The target was a C-type lectin domain-containing protein from the wall lizard genus Podarcis, possibly just one domain of it, and the binder was a 120-residue nanobody. Nothing was tested in the lab: all structures were computed, and each effect was judged from those predictions.

Target sequence: MGPGASFHLPLLSFLVISFLQATSAGSSCPTGWMFFEKSCYGLFNQVPLKFTEAEKQCQSSGGNGHLASIMNGQEMSVVAAYVKDLYKAGKPVWIGLHSYDLPKSKAWKWTDSSVVSYHNWAPGQPSQASGDELCVELMAGDYLTWKAAPCTGKHPFLCRAPLEKKG

Starting nanobody: QVKLQQSGGGLVQPGGSLRLSCAASESVPRILLMGWYRQAPGNQRELVATIFSDGDTKYADSVKGRFTISRDNAKNTVYLQMNNLEPGDTAVYYCNLIDLRETGRVYDYWGQGTQVTVSS

Here is the predicted structure of the unmutated complex.
Amino acid sequence: MGPGASFHLPLLSFLVISFLQATSAGSSCPTGWMFFEKSCYGLFNQVPLKFTEAEKQCQSSGGNGHLASIMNGQEMSVVAAYVKDLYKAGKPVWIGLHSYDLPKSKAWKWTDSSVVSYHNWAPGQPSQASGDELCVELMAGDYLTWKAAPCTGKHPFLCRAPLEKKG
Amino acid sequence: QVKLQQSGGGLVQPGGSLRLSCAASESVPRILLMGWYRQAPGNQRELVATIFSDGDTKYADSVKGRFTISRDNAKNTVYLQMNNLEPGDTAVYYCNLIDLRETGRVYDYWGQGTQVTVSS
């Protein structure tokens, strides 16, 4: 990758763009995203967003993206290391877990509809709040432990999309 | 191709100590993290300790204060010093290295495992 040949020829520019997109779409993540175990992860840390806005941004990034689900301890460690590598001394980061009310309880759901089978709550979490929907952030510092927070807070956020195969 | 060479396990009495080593077979330009996992018979593999590229560490609650992870960055080697061992620490220990390439792709390498047995 390195030629400056992409300059201002309308038909050639379109062909080059289409050709590059076609060659990269089969087996690669968007530029700047991390690939791990059939998934692409992207940290968006320039413009903090409320949870629902962050989820929309992840969906608009292509590839069936959502705020990231985390299914096991290895994935948690890799995600934490990725965020920490990119976002030193940063703020808490949204992931895709959020609460909803049942008649006599509160339940948790990933925005990508993955089964909720793993958690890594910080001590004392999730806090017991009634009424309002709660959303889950990776705590600043090591980005390993989870805290429930009001969904209206504006945070950087982590997107995850499955690697799309074409065949 | 990166290979992880483990050494240092064995049989030890309760209260004893062991040091595990795990060396990468070649230089890895950008190690995102290294870590140790363990698996006892009939159990799932569990995280024991992680060391990040900046030297920060994280430990499972069950080993805090007894185990210490450290790294020699020049040798791409990670160590696990295990002190005050208990029978519940008996397991096969695996080292793990996560390599982040410039393409954004992560490669996940595992050592072959080292048996640690704590019994009187």

Numbering runs sequentially along each chain and follows no antibody scheme. In the starting model, the binder's CDR1 and CDR2 lay against a helical face of the target. Binder L32, L33 and F52 gathered around target A81, while salt bridges joined binder R30 to target D85, and binder D54 and D56 to target K84. In CDR3, G104 and V106 made backbone hydrogen bonds with F35 on a target strand. This design was the first incumbent, the running best on which each mutant was built and against which it was compared.

## Mutant 1

L32->E/L33->F had a negative predicted effect. Binder L32 had rested on target A81 and D85, and L33 on S77 and A81, but the mutant could not be placed reliably. Glutamate beside D85 may have been repelled, though the paired edits left the cause open.

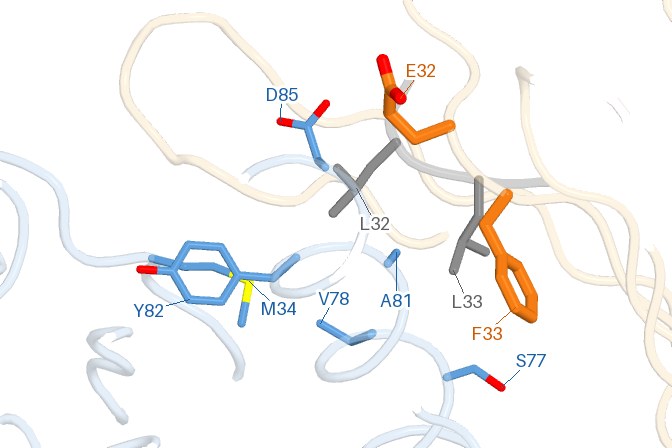
L32->E/L33->F near target S77, A81 and D85, with old side chains in gray, new ones in orange and target residues in blue. In every panel, a dashed line is a polar contact in that particular model; the text goes by what most predictions agree on, which may be fewer bonds.

## Mutant 2

For L33->V/F52->S/R105->S, the predicted effect was negative, and no dependable pose emerged. Binder L33 had contacted target S77 and A81, F52 had covered A80, A81, K84 and L144, and R105 had lain on F35. Every replacement was smaller, so lost packing was a plausible cause.

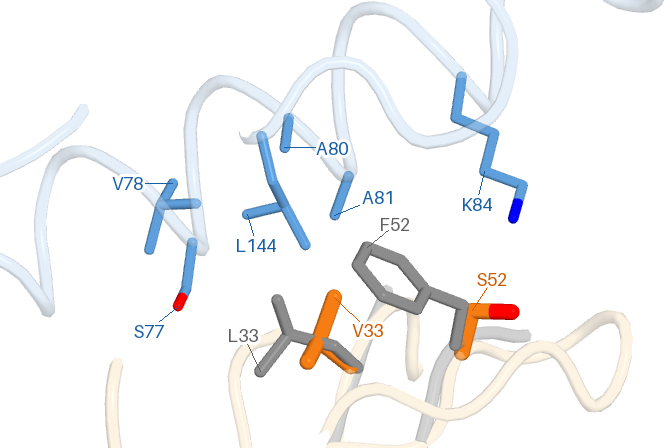
F52->S and L33->V laid onto the earlier design's pose, near target S77, A81, K84 and L144.

## Mutant 3

L32->I/S53->D/L100->R came out negative in the prediction, with its placement uncertain. Isoleucine changed the branching of the side chain that had met target A81 and D85. The other edits added charges at binder S53, which had no stable contact, and L100, which had grazed target M34 and D85. No single edit could be blamed.

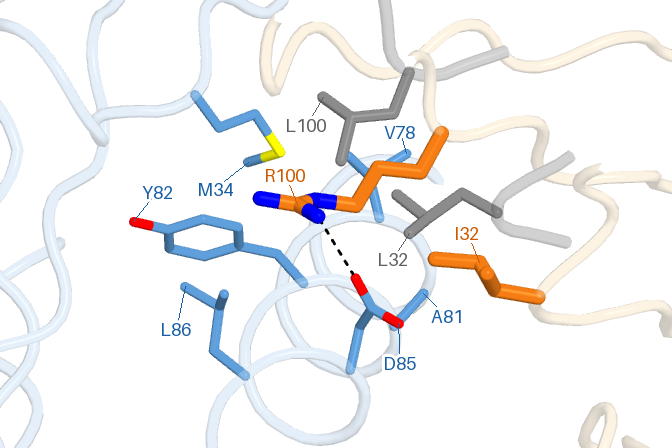
L32->I and L100->R near target M34, A81 and D85.

## Mutant 4

The predicted effect of T50->I/D108->E was positive. Binder I50 only brushed target S77, as threonine had. E108 kept the hydrogen bond to target Q74, stayed near the like-charged E37, and gave up the aspartate's packing on F36. These contacts did not explain the gain. Both edits were carried forward in the new incumbent.

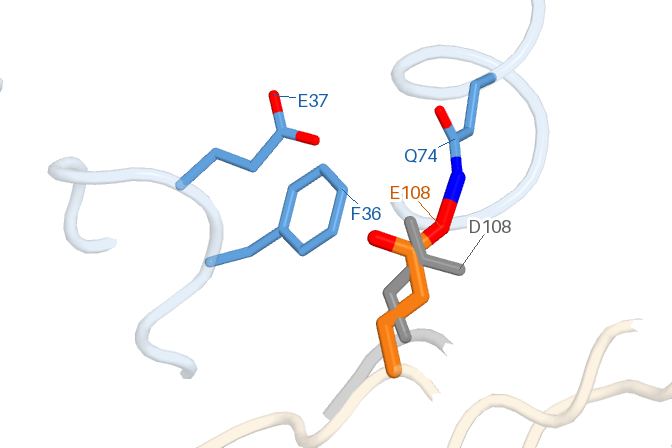
D108->E beside target F36, E37 and Q74.

## Mutant 5

L32->F/R105->K had a large negative predicted effect and left no trustworthy pose. Binder L32 had sat on target A81 and D85, and R105 on F35. Glutamate, isoleucine and phenylalanine at position 32 had now all accompanied an uncertain placement. That suggested leucine's shape suited the helix, although other edits were always present.

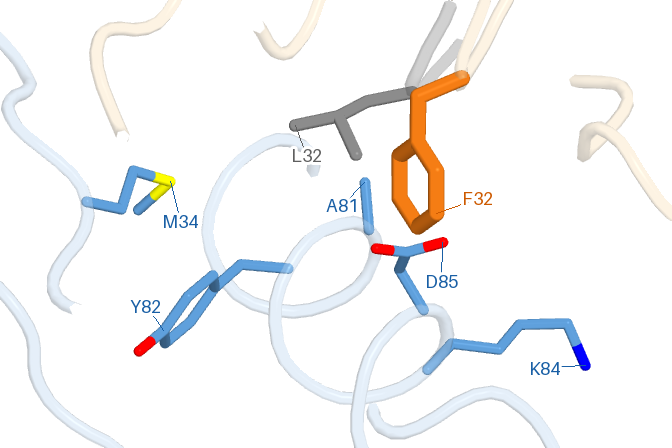
L32->F near target A81, Y82 and D85.

## Mutant 6

With L33->F/D56->I, the predicted effect was neutral. Binder F33 reached target V78 as well as S77, and I56 traded the salt bridge with K84 for packing on loop residue D142. Elsewhere, binder Y37 gained a hydrogen bond to target Q74 as E108 lost its own, and V106 stopped packing on target F35. Gains and losses may have cancelled, and the incumbent stayed.

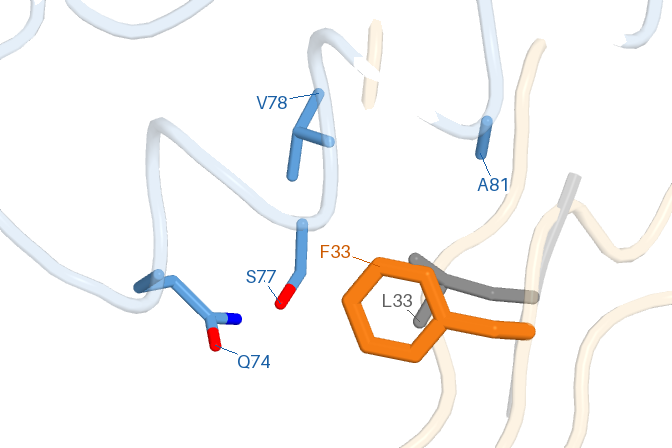
L33->F near target Q74, S77, V78 and A81.

## Mutant 7

L33->F/I98->V/G104->M gave a positive predicted effect. Binder F33 spread over target S77, V78 and A81, where the incumbent's leucine had met only S77. The smaller V98 drew back from V78, and binder V106 now packed there. M104 preserved glycine's backbone bond to target F35 and added a flexible, nonpolar side chain across G32, W33 and M34. Binder Y37 also gained a hydrogen bond to target Q74.

Broader coverage of both helix and strand probably helped, but the credit could not be divided. All three edits passed into the new incumbent.

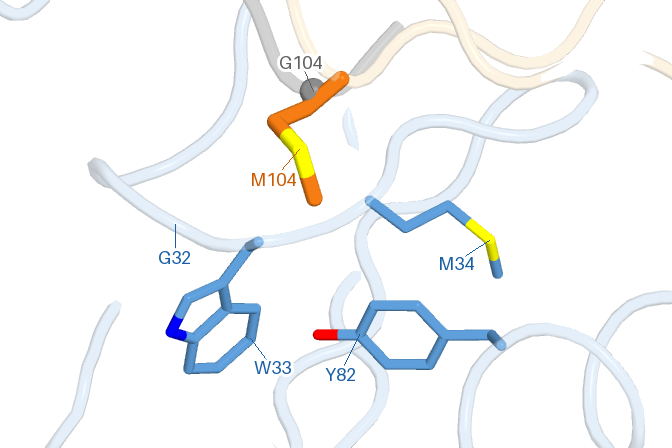
G104->M near target G32, W33 and M34.

## Mutant 8

F33->M/R105->L was negative in its predicted effect. Binder M33 still lay on target S77, V78 and A81, and L105 still lay on F35, so the partners gave no explanation. A rigid ring may have fitted the helix more closely, or arginine's flat, charged tip may have suited the aromatic F35 better.

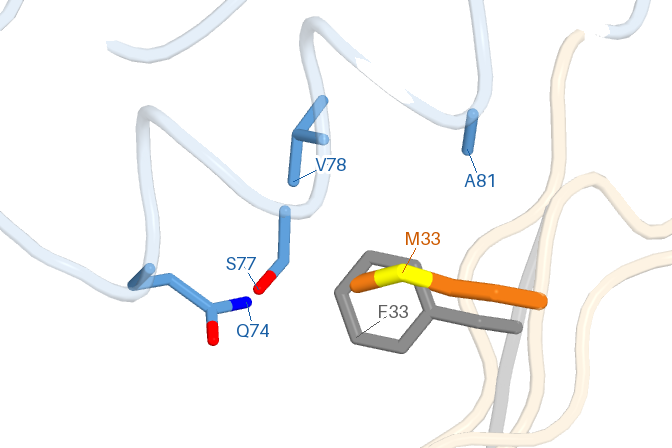
F33->M near target S77, V78 and A81.

## Mutant 9

A negative predicted effect followed D54->E/R105->K. The longer acid at binder position 54 switched its salt bridge from target K84 to K88, while K105 stayed on F35. Both edits conserved charge, which suggested that reach or shape mattered at one or both positions.

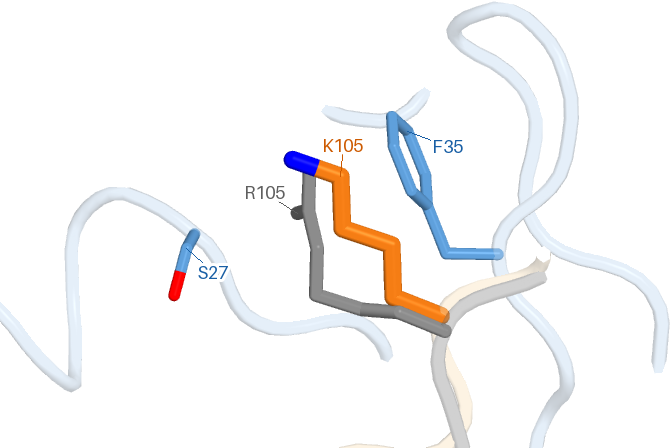
R105->K near target S27 and F35.

## Mutant 10

For F52->R/D56->E/R105->K, the predicted effect was strongly negative, and the binder could not be positioned with confidence. Binder F52 had covered target A81, K84 and L144, D56 had paired with K84, and R105 had rested on F35. Like serine earlier, arginine removed the ring from a largely nonpolar patch, and it could also have repelled K84. The companion edits kept this an inference.

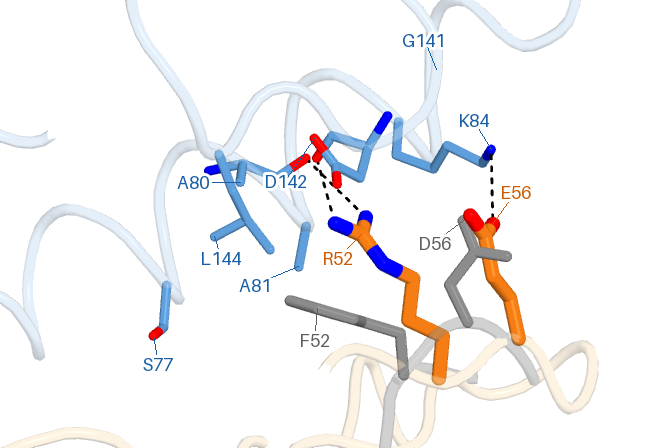
F52->R and D56->E near target A81, K84, D142 and L144.

## Mutant 11

E102->R/M104->R produced a large negative predicted effect. Binder position 102 had no lasting target contact before or after. R104 held the backbone bond to target F35 and still met G32 and W33, but lost M34. A charged group probably suited this hydrophobic spot poorly, though the charge reversal at 102 may have contributed.

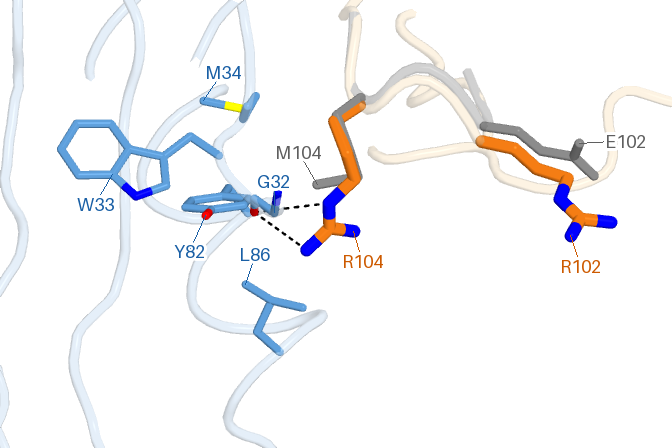
M104->R and E102->R near target G32, W33 and M34.

## Mutant 12

The predicted effect of R30->G/I50->Y/E108->V was sharply negative. Glycine removed the binder's salt bridge to target D85. V108 packed on target F36 and put no charge near E37, but could not hydrogen bond to Q74, and binder Y37 lost its bond to Q74 too. Meanwhile Y50 hydrogen bonded to target S77 and packed on S77 and L144, and binder V98 settled onto target V78. The added contacts apparently did not make up for the lost polar ones.

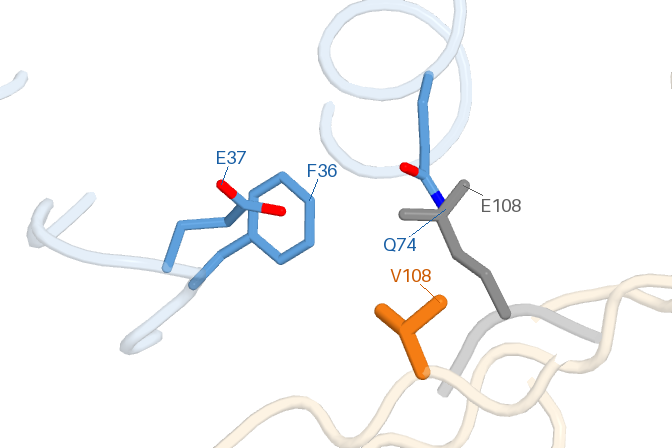
E108->V beside target F36, E37 and Q74.

## Mutant 13

D56->I/N96->Q had a positive predicted effect. Binder I56 again exchanged the K84 salt bridge for packing on target D142, and Q96 only skimmed target Q74, to which asparagine had hydrogen bonded. Binder F52 gained contact with target S77, and D54 packed against K84. A closer seating of CDR2 may have outweighed the lost bonds, although D56->I had also been part of a neutral mutant on an earlier incumbent. Both edits were carried forward.

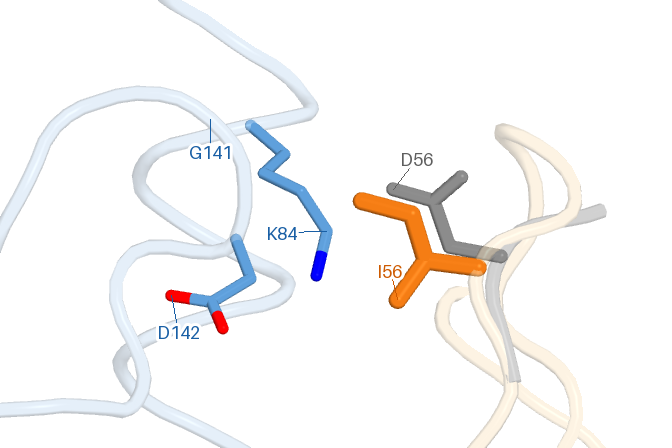
D56->I near target K84, G141 and D142.

## Mutant 14

Q96->N/R101->D made essentially no predicted difference. The restored binder N96 touched target Q74 only lightly, like the glutamine, and position 101 had no persistent contact with either charge. This hinted that the previous gain owed more to I56 than to Q96, unless the two edits here offset each other. The incumbent was retained.

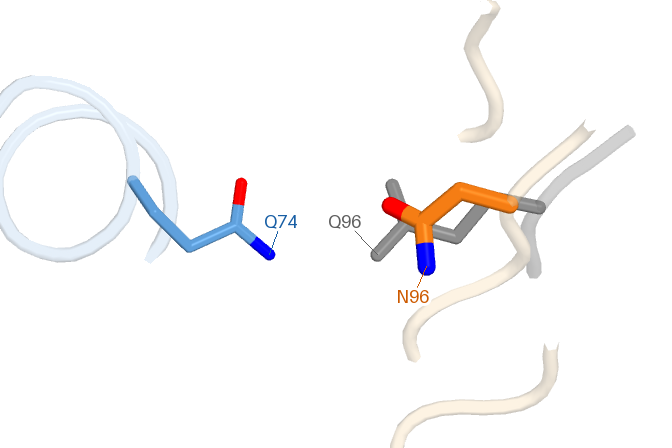
Q96->N beside target Q74.

## Mutant 15

With Q96->N/E102->R, the predicted effect was negative. Binder N96 regained its hydrogen bond to target Q74 and E108 packed on target F36, while R102 found no stable partner. The contacts did not account for the decline. Since Q96->N had just appeared in a neutral mutant, E102->R was the likelier cause, perhaps through loop shape or overall charge.

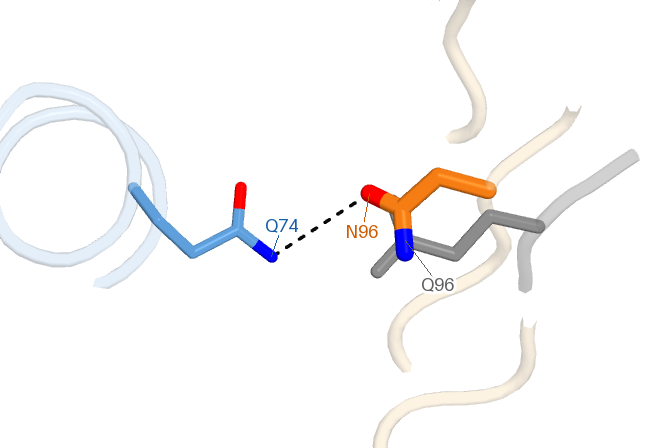
Q96->N and the neighbouring target Q74.

## Mutant 16

I50->T/Q96->N/E102->R also registered a negative predicted effect. Binder T50 lost isoleucine's faint contact with target S77, N96 only grazed Q74, and R102 again had no steady partner. Binder F33 picked up target Q74, while M104 slipped off G32. Every mutant containing E102->R had fallen behind, though that edit was never made alone.

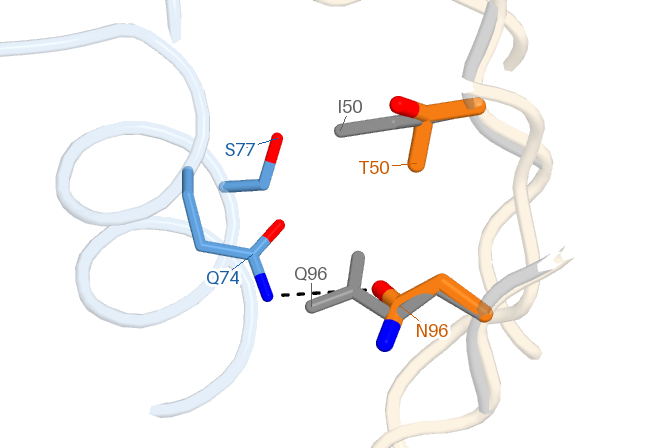
Q96->N and I50->T near target Q74 and S77, with the old binder laid onto the new pose.

## Mutant 17

F33->Y/L100->F had a strongly negative predicted effect. Binder Y33 added target A81 to the S77 and V78 that phenylalanine covered in the incumbent, and F100 added Y82 to leucine's contact with M34. Binder D54, however, no longer packed on target K84. The contacts did not explain so large a drop, but a poorly accommodated hydroxyl or extra bulk against the helix might have.

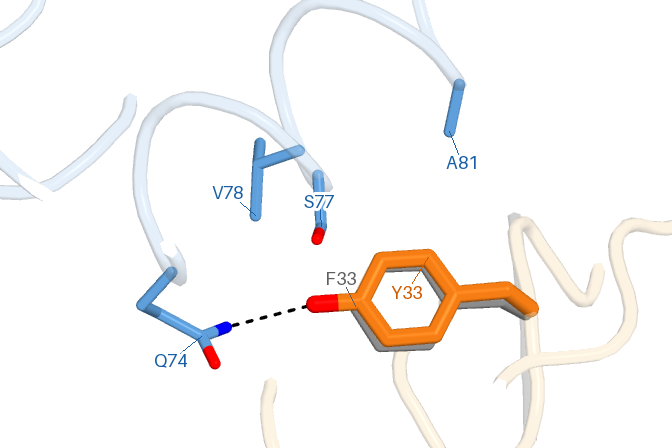
F33->Y near target S77, V78 and A81.

## The resulting design

Mutant 13 was the best overall, carrying L33->F/T50->I/D56->I/N96->Q/I98->V/G104->M/D108->E relative to the start. It was predicted to be far better than the starting design, with moderate confidence in the modelled interface.

Final nanobody: QVKLQQSGGGLVQPGGSLRLSCAASESVPRILFMGWYRQAPGNQRELVAIIFSDGITKYADSVKGRFTISRDNAKNTVYLQMNNLEPGDTAVYYCQLVDLRETMRVYEYWGQGTQVTVSS

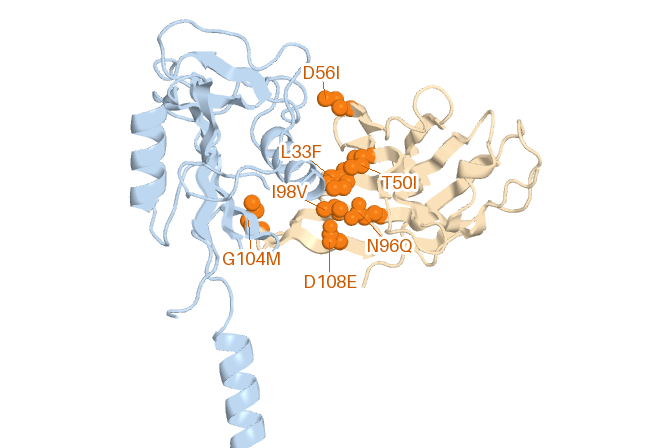
The whole final complex, with the target in pale blue, the binder in pale orange and side chains that differ from the start as orange spheres.

## What the predictions favored

Because edits always came in groups, the preferences at single positions were inferences. On the target's helical face, from S77 to K84, the predictions favored nonpolar cover: leucine at binder position 32 and phenylalanine at 33 and 52, with F52 also reaching target L144. In the neighbouring CDR2 positions, they favored a short acid at 54 against target K84 and tolerated, or perhaps preferred, isoleucine at 56 against D142.

Along the target strand, they favored CDR3 backbone pairing with F35 through binder positions 104 and 106, supported by methionine at 104 over target G32 to M34, valine at 106 on M34 and F36, and leucine at 100 on M34. Arginine at 105 lay on target F35 and hydrogen bonded to the backbone of G26. Polar links worth keeping were binder R30 to target D85 and binder E108 to target Q74, despite the nearby E37.

The predictions argued against replacing binder L32, F52 or R105, even conservatively at 32 and 105, against arginine at 102 or 104, and against enlarging 33 and 100 together. More contacts alone did not make a design better in these models.